# Nanobody substitutions against peptidase inhibitor I78

The surface this nanobody covers on peptidase inhibitor I78 from Erythrobacteraceae consists of a strand bearing arginine and tryptophan, the proline-containing loop that follows it, and neighbouring alanine, tyrosine, methionine and aspartate residues. All structures and binding effects described here are computed, not measured.

Target sequence, possibly one domain of the protein: MASTAGNGADRAEAVPPPSNAMVCDAAPAQSFAGRGADQAVGDAILKASGARSLRWGPPNSAWTMDYREDRVNVRYDAQMIITDITCG

Starting nanobody, 121 residues: QVQLVETGGGSVQAGDSLTLSCAASERISSLLSIGWYRQVPGKEREPVAALVIFFNQTNYADSVEGRFTISRDNAKNTMYLRMSSLKPEDTAVYYCAADRKDSYGRLYDYWGQGTQVTVSS

Predicted complex (target, then binder):
């Protein structure tokens, strides 16, 4: 029998630390470069990088005006292939 | 060719709201991205807000986040920029822009002619 105490209440231990604890590290996510861009791969990149959020960058997009230490950026090409995975 | 026509610019007072519209000649759902840029004379054009179509993802410049909202109405083939809590530093020419891919994978960008927004203190 599934228990909310086993799943739900234990999420209190998973409460995220203060906002700076989810600092992006792109190195563990680099193996995803060359993969097809889709939501499942994006979720895996987010998890591997430790970032709080993911920003997709289509080709030619100009979204580099700001920097966020808790965000992973994932660019892809016209064939939907991931080309760059960076923090900021 | 994608044609983009901006409307809704004008002169307002600080603290006011203004909504810009961008009518596209192609279905917005077929574009890679569509968004808003702005330019103050003597400065480089800067991104303000963008919608990444495939992922339905919105992006905002730090200077406008929390005050501006990009949205779309696919039935009217129109994108919007709702600007609230306007400041004098938001004064600029606002451009709608879109990115598209052709059947060979070649990338194209298209720009509207721009609409002036002036915010008085």

Numbering is sequential along each chain and follows no antibody scheme. At the start, the binder's CDR2 lies against the target around W56, its CDR3 meets target P59 and A78, and its framework touches target A62 and D66. Each design makes substitutions in the best binder so far, called the incumbent, and is compared with it.

## L32->D

The L32->D variant is predicted to bind the target worse than the starting binder. L32, in CDR1, only grazes target P58 and P59, and with aspartate the complex cannot be modelled reliably. Proline rings offer a carboxylate no partner, so a charge may be costly even at this light contact.

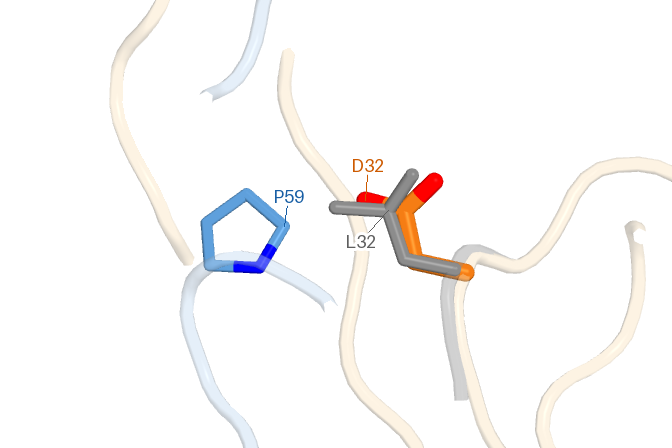
L32->D beside target P59, with the old side chain in gray, the new one in orange and the target in blue. Dashes in these pictures mark polar contacts in a single prediction; the text follows the consensus of the predictions, so the two can differ.

## L32->I and L107->H

Introduced together, L32->I and L107->H are a predicted setback for binding. The binder's L32 brushes the target's prolines, while its L107, in CDR3, rests on target P59 and A78. The variant has no dependable pose. Isoleucine changes the shape of one nonpolar contact and histidine makes the other more polar, so either could be responsible.

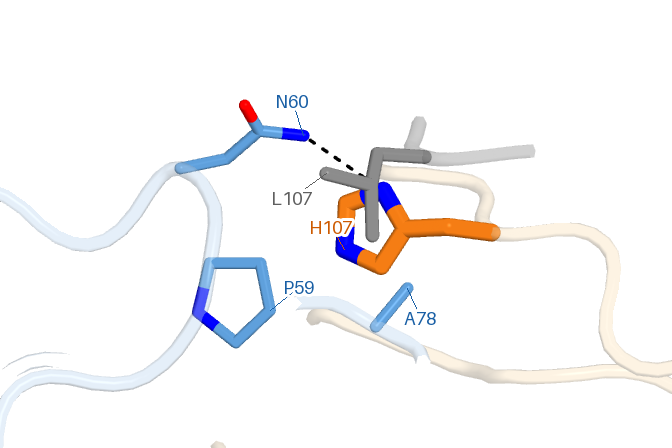
L107->H with target P59, N60 and A78.

## V52->E

Our model estimates that V52->E diminishes binding. V52, in CDR2, sits against the ring of target P58, and with glutamate the binder's placement becomes uncertain. A longer, charged side chain is probably a poor match for this small nonpolar contact.

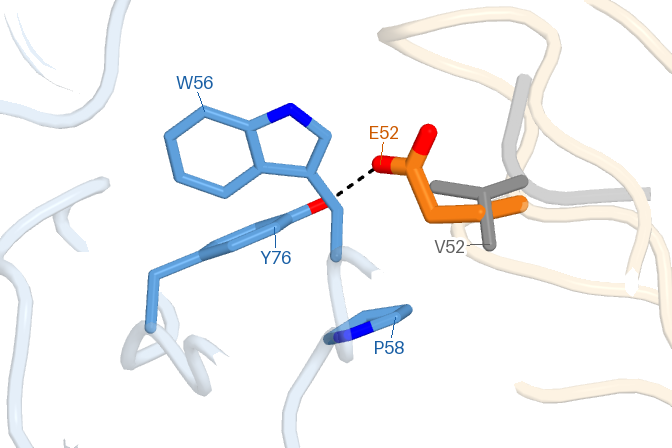
V52->E with target W56, P58 and Y76.

## F55->I

For F55->I, the prediction is a loss of affinity. The binder's F55, in CDR2, nestles among target A37, D38, W56, Y76 and M80. Isoleucine yields no trustworthy complex. It is hydrophobic too, but presumably lacks the reach and flat face that let a phenyl ring span this patch.

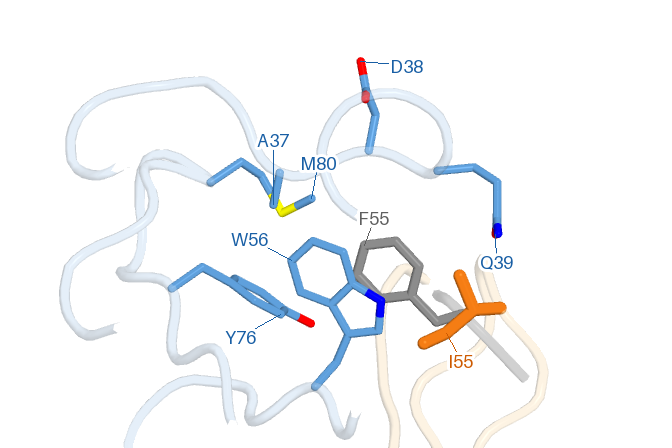
F55->I with target A37, D38, W56, Y76 and M80.

## V52->F and L107->P

Following V52->F and L107->P, the target is expected to be bound far worse than by the incumbent. The original side chains cover target P58 (from V52) and P59 and A78 (from L107), and no clear binding mode emerges without them. Phenylalanine may crowd the first site, and proline may distort CDR3, but their effects cannot be separated.

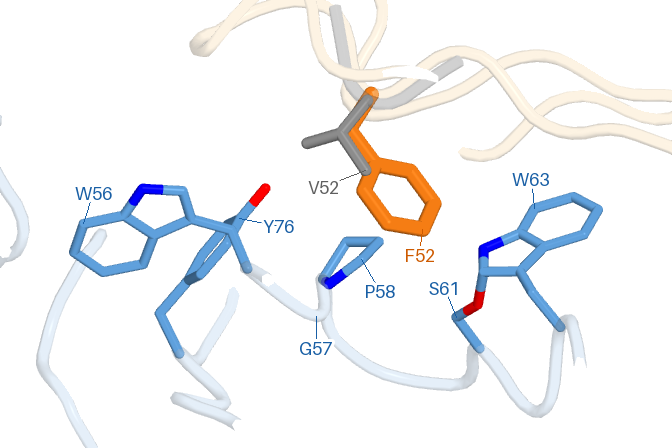
V52->F with target W56, P58, W63 and Y76.

## D99->N and D109->N

The variant with D99->N and D109->N probably binds the target better, according to the prediction, and becomes the incumbent. In CDR3, D99 only skims target P59, N60 and S61, whereas N99 hydrogen-bonds to the backbone of N60. D109 has no stable contact, and N109 just reaches target N60. Framework A61 also gains contact with target T64.

Unlike a carboxylate, an amide can donate a hydrogen bond and carries no charge to bury, which may suit this loop. This design alone cannot divide the credit between the substitutions.

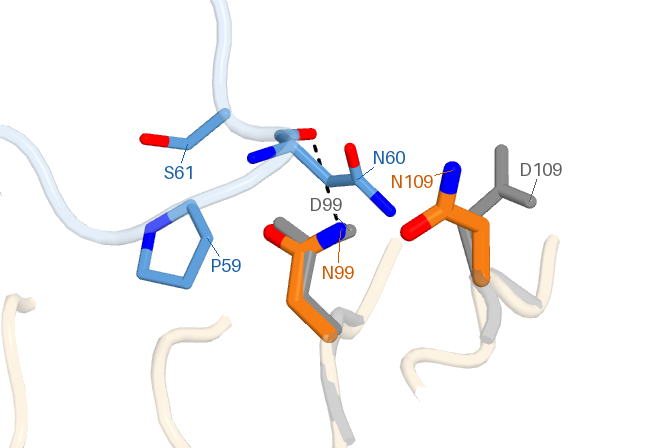
D99->N and D109->N with target P59, N60 and S61.

## V52->I

In the new incumbent, V52->I is a major predicted setback for binding. Valine's contact with target P58 gives way to an unresolved pose, although isoleucine adds only one carbon. Since glutamate also fares poorly, as does the design containing phenylalanine, the likely common problem is a lack of room.

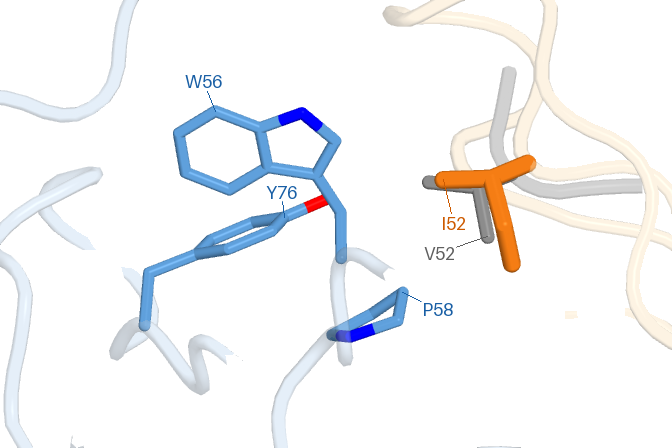
V52->I with target W56, P58 and Y76.

## L32->R

Our model estimates that L32->R greatly diminishes binding. In the incumbent, the binder's L32 lies against target P59, and arginine leaves the complex without a reliable arrangement. Both charges now fare poorly here, which suggests that the proline needs a nonpolar neighbour.

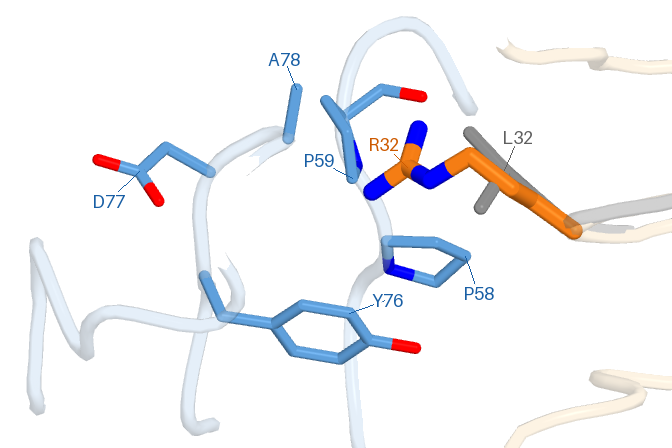
L32->R, with the variant laid onto the earlier design's pose, beside target P58, P59, Y76 and A78.

## N99->H and N109->H

Together, N99->H and N109->H give a predicted loss of affinity. H99 gives up the bond to target N60, instead hydrogen-bonding to the backbone of target A78 and leaning on A78 and M80. H109 grazes target N60 as N109 does.

The whole binder shifts. Its S33 meets target P58, its Y37 bonds to the backbone of target N60, and its P47 moves from target T64 to S61. Binder L32 loses target P59, and binder N59 loses target R55. The new contacts apparently do not make up for the old ones.

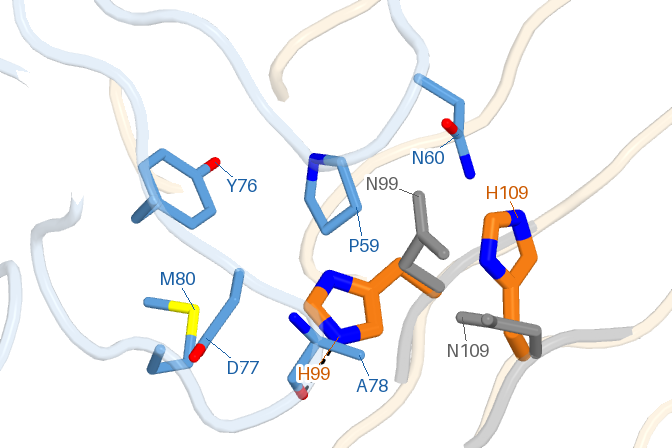
N99->H and N109->H, with the old binder laid onto the new pose, beside target P59, N60, A78 and M80.

## L32->N and F55->E

With L32->N and F55->E, the target is expected to be bound far worse than by the incumbent. The binder loses the leucine on target P59 and the ring among target A37, D38, W56, Y76 and M80, and cannot be placed with confidence. Both substitutions put polar groups on largely nonpolar surfaces, and the glutamate might also be repelled by target D38. Either could account for the result.

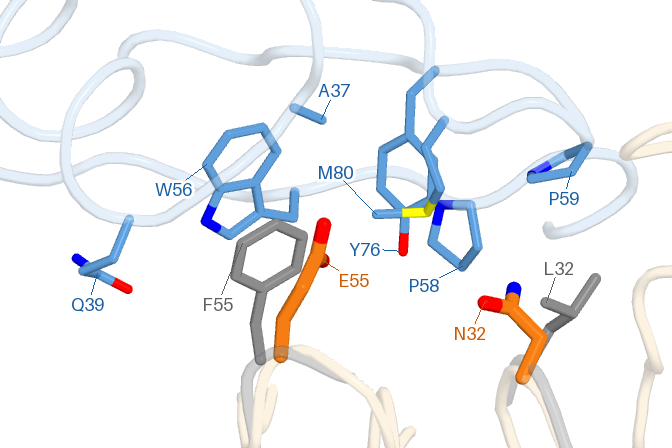
F55->E and L32->N, with the variant laid onto the earlier design's pose, beside target A37, W56, P59, Y76 and M80.

## R106->E

The R106->E variant is predicted to bind the target far better, and it takes over as the incumbent. Neither arginine nor glutamate at this CDR3 position makes a lasting contact with the target. Elsewhere, binder Q57 stops packing against target W56. The contacts do not explain the gain, though an effect on CDR3 conformation or longer-range electrostatics is possible.

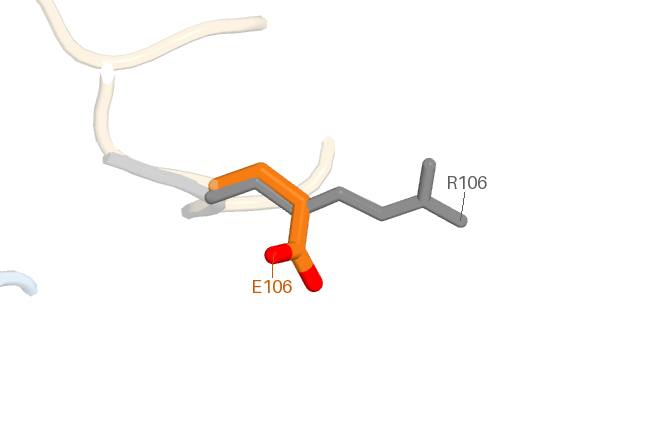
R106->E, with no target residue close enough to be drawn.

## K101->F

Introduced into this binder, K101->F is a large predicted setback. K101, in CDR3, both lies against target A78 and hydrogen-bonds to its backbone. With phenylalanine, no convincing pose is found. Lysine combines a flexible hydrocarbon stem with a hydrogen-bond donor, a pairing that a rigid nonpolar ring probably cannot replace.

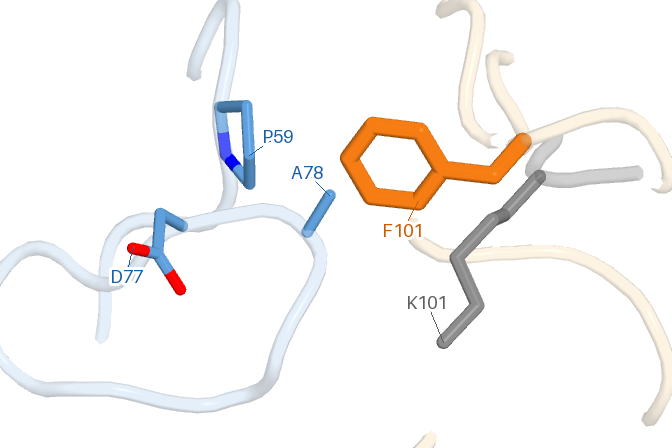
K101->F with target P59, D77 and A78.

## F55->M

Our model estimates that F55->M sharply diminishes binding. Without the binder's ring against target W56, Y76, M80 and their neighbours, the pose is again uncertain. Methionine is longer and more adaptable than isoleucine, so hydrophobicity and reach do not seem to be enough.

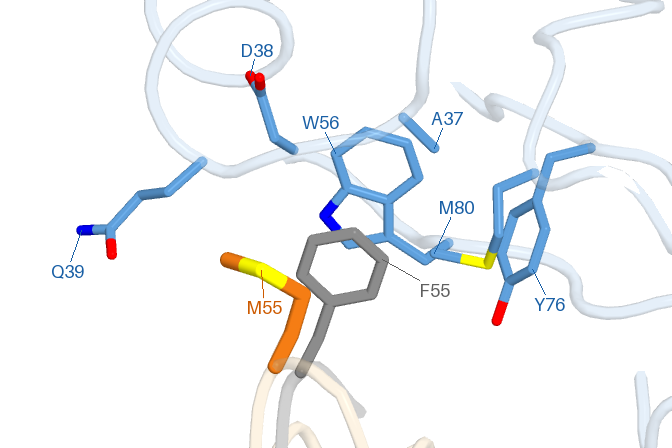
F55->M with target A37, D38, W56, Y76 and M80.

## G105->L

For G105->L, the prediction is a large loss of affinity. G105, in CDR3, makes slight contact with target A78, while leucine rests on target Q79. Binder Y37 gains a hydrogen bond to the backbone of target A62, and binder Q57 packs against target W56 again. However, the bonds from binder Q57 and N99 to the backbones of target L54 and N60 disappear. Those losses may outweigh the added contacts.

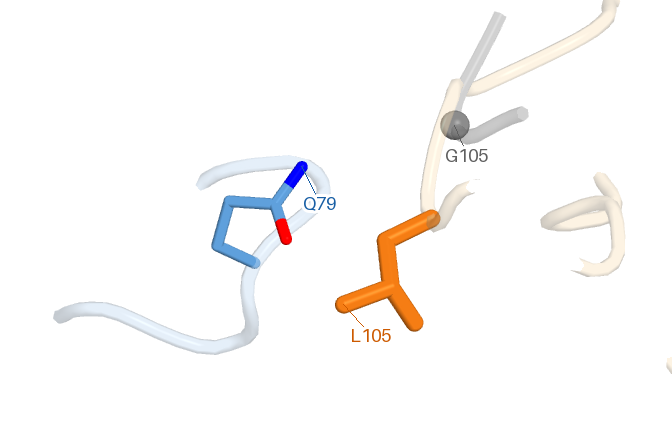
G105->L with target Q79.

## N99->D

Following the reversion N99->D, the target is expected to be bound far worse than by the incumbent. The hydrogen bond to the backbone of target N60 goes, and aspartate only brushes target S61. Binder Y37 and Q57 gain packing on target A62 and W56 respectively, but Q57 loses its bond to target L54.

Because the binder keeps N109, this design isolates position 99 and shows that asparagine matters there. The bond to target N60, missing with histidine too, is a plausible reason.

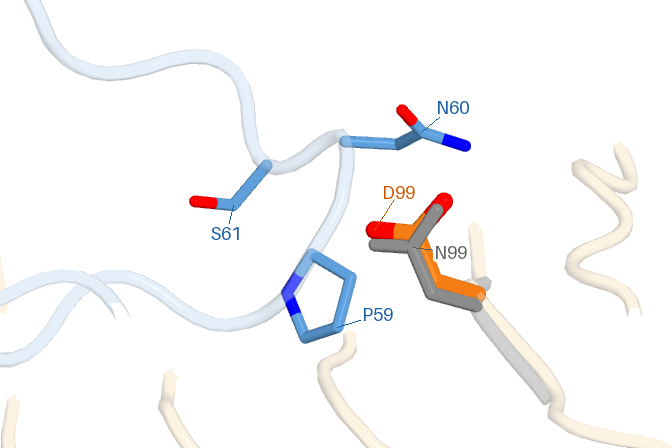
N99->D with target P59, N60 and S61.

## N59->Q

The N59->Q variant is predicted to bind the target better and becomes the incumbent. The binder's N59, in CDR2, lies along target R55. Glutamine keeps that contact and adds a hydrogen bond to the backbone of target W56. Its extra methylene probably brings the amide within reach of the strand.

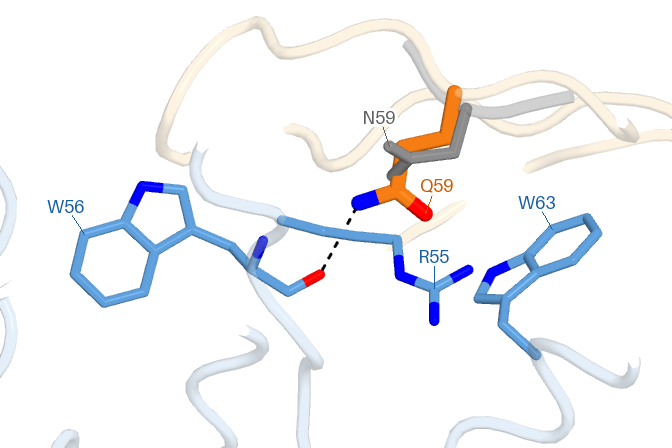
N59->Q with target R55, W56 and W63.

## G105->F

Introduced into this binder, G105->F is a neutral change for predicted binding, so the incumbent keeps its glycine. Where glycine hardly meets target A78, phenylalanine lies against both A78 and Q79, with no evident benefit. Bulk alone therefore seems not to explain the leucine result. Unlike leucine, the ring leaves the other hydrogen bonds in place, though it is tested in a binder that also carries Q59.

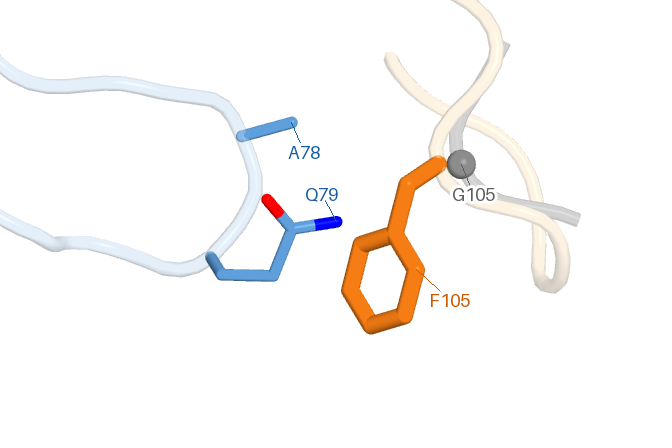
G105->F with target A78 and Q79.

## F55->T

Our model estimates that F55->T strongly diminishes binding. The complex is poorly defined once threonine replaces the binder's phenylalanine. This short, partly polar side chain probably leaves much of the patch around target W56, Y76 and M80 uncovered.

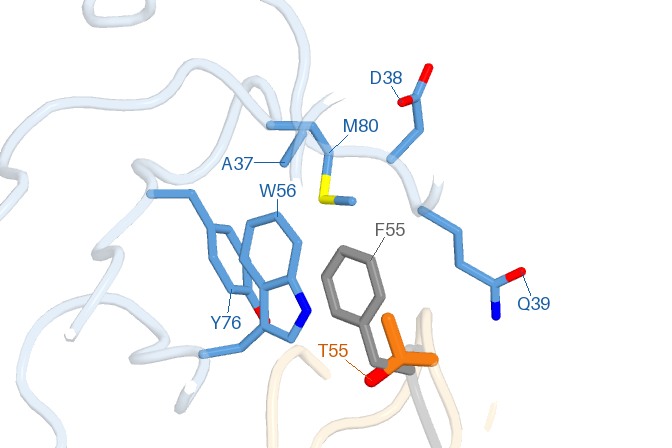
F55->T with target A37, D38, W56, Y76 and M80.

## F55->Y

For F55->Y, the prediction is a steep loss of affinity. Tyrosine keeps the ring that fits among target A37, D38, W56, Y76 and M80, yet gives no reliable pose. Its hydroxyl may lack either space or a partner. Taken with the other replacements, this suggests that the site selects for phenylalanine's exact shape and nonpolar character.

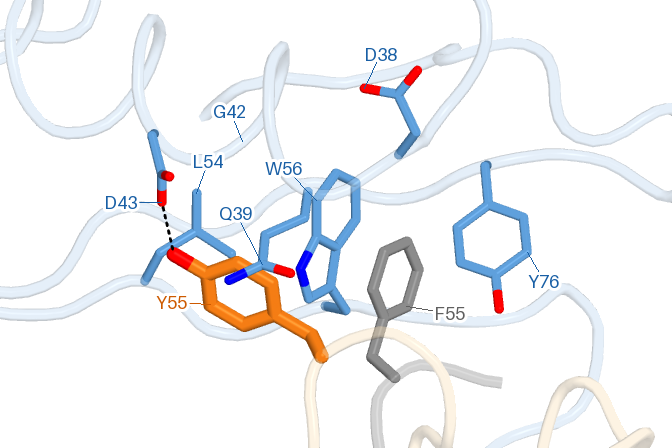
F55->Y with target D38, Q39, L54, W56 and Y76.

## The resulting binder

The best design carries N59->Q, D99->N, R106->E and D109->N. It is predicted to bind far better than the starting nanobody, and its interface is modelled with confidence.

Final sequence: QVQLVETGGGSVQAGDSLTLSCAASERISSLLSIGWYRQVPGKEREPVAALVIFFNQTQYADSVEGRFTISRDNAKNTMYLRMSSLKPEDTAVYYCAANRKDSYGELYNYWGQGTQVTVSS

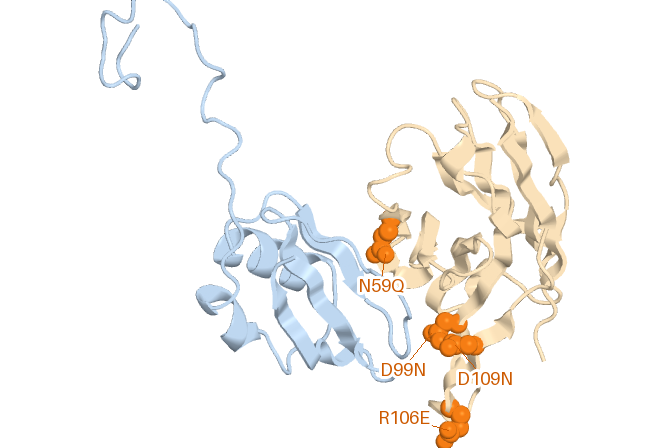
The whole final complex, with the target in pale blue, the binder in pale orange and the side chains that differ from the start as orange spheres.

## What this target wants from a binder

The predictions favor closely fitted nonpolar side chains: phenylalanine at binder position 55 against target W56, Y76 and M80, valine at 52 on target P58, and leucine at 32 on target P59. Leucine at 107 covers target P59, N60 and A78, although it is never varied alone.

Around these, they favor hydrogen bonds to the target's backbone. Binder Q57 bonds to L54 and W56, binder Q59 to W56, binder N99 to N60 and binder K101 to A78. Glutamate is strongly preferred to arginine at binder position 106, for reasons the contacts do not reveal, while the separate value of N109 is unknown. Binder F54 on target M80 and the salt bridges from framework D62 and E65 to target R68 also feature in the final model but are untested.

The predictions argue against charge at binder position 32, anything larger than valine at 52, aspartate at 99, phenylalanine at 101 and leucine at 105. They also disfavor every replacement tried for F55, even tyrosine. Extra contact is not enough to improve predicted binding, particularly when it comes at the cost of the backbone hydrogen bonds.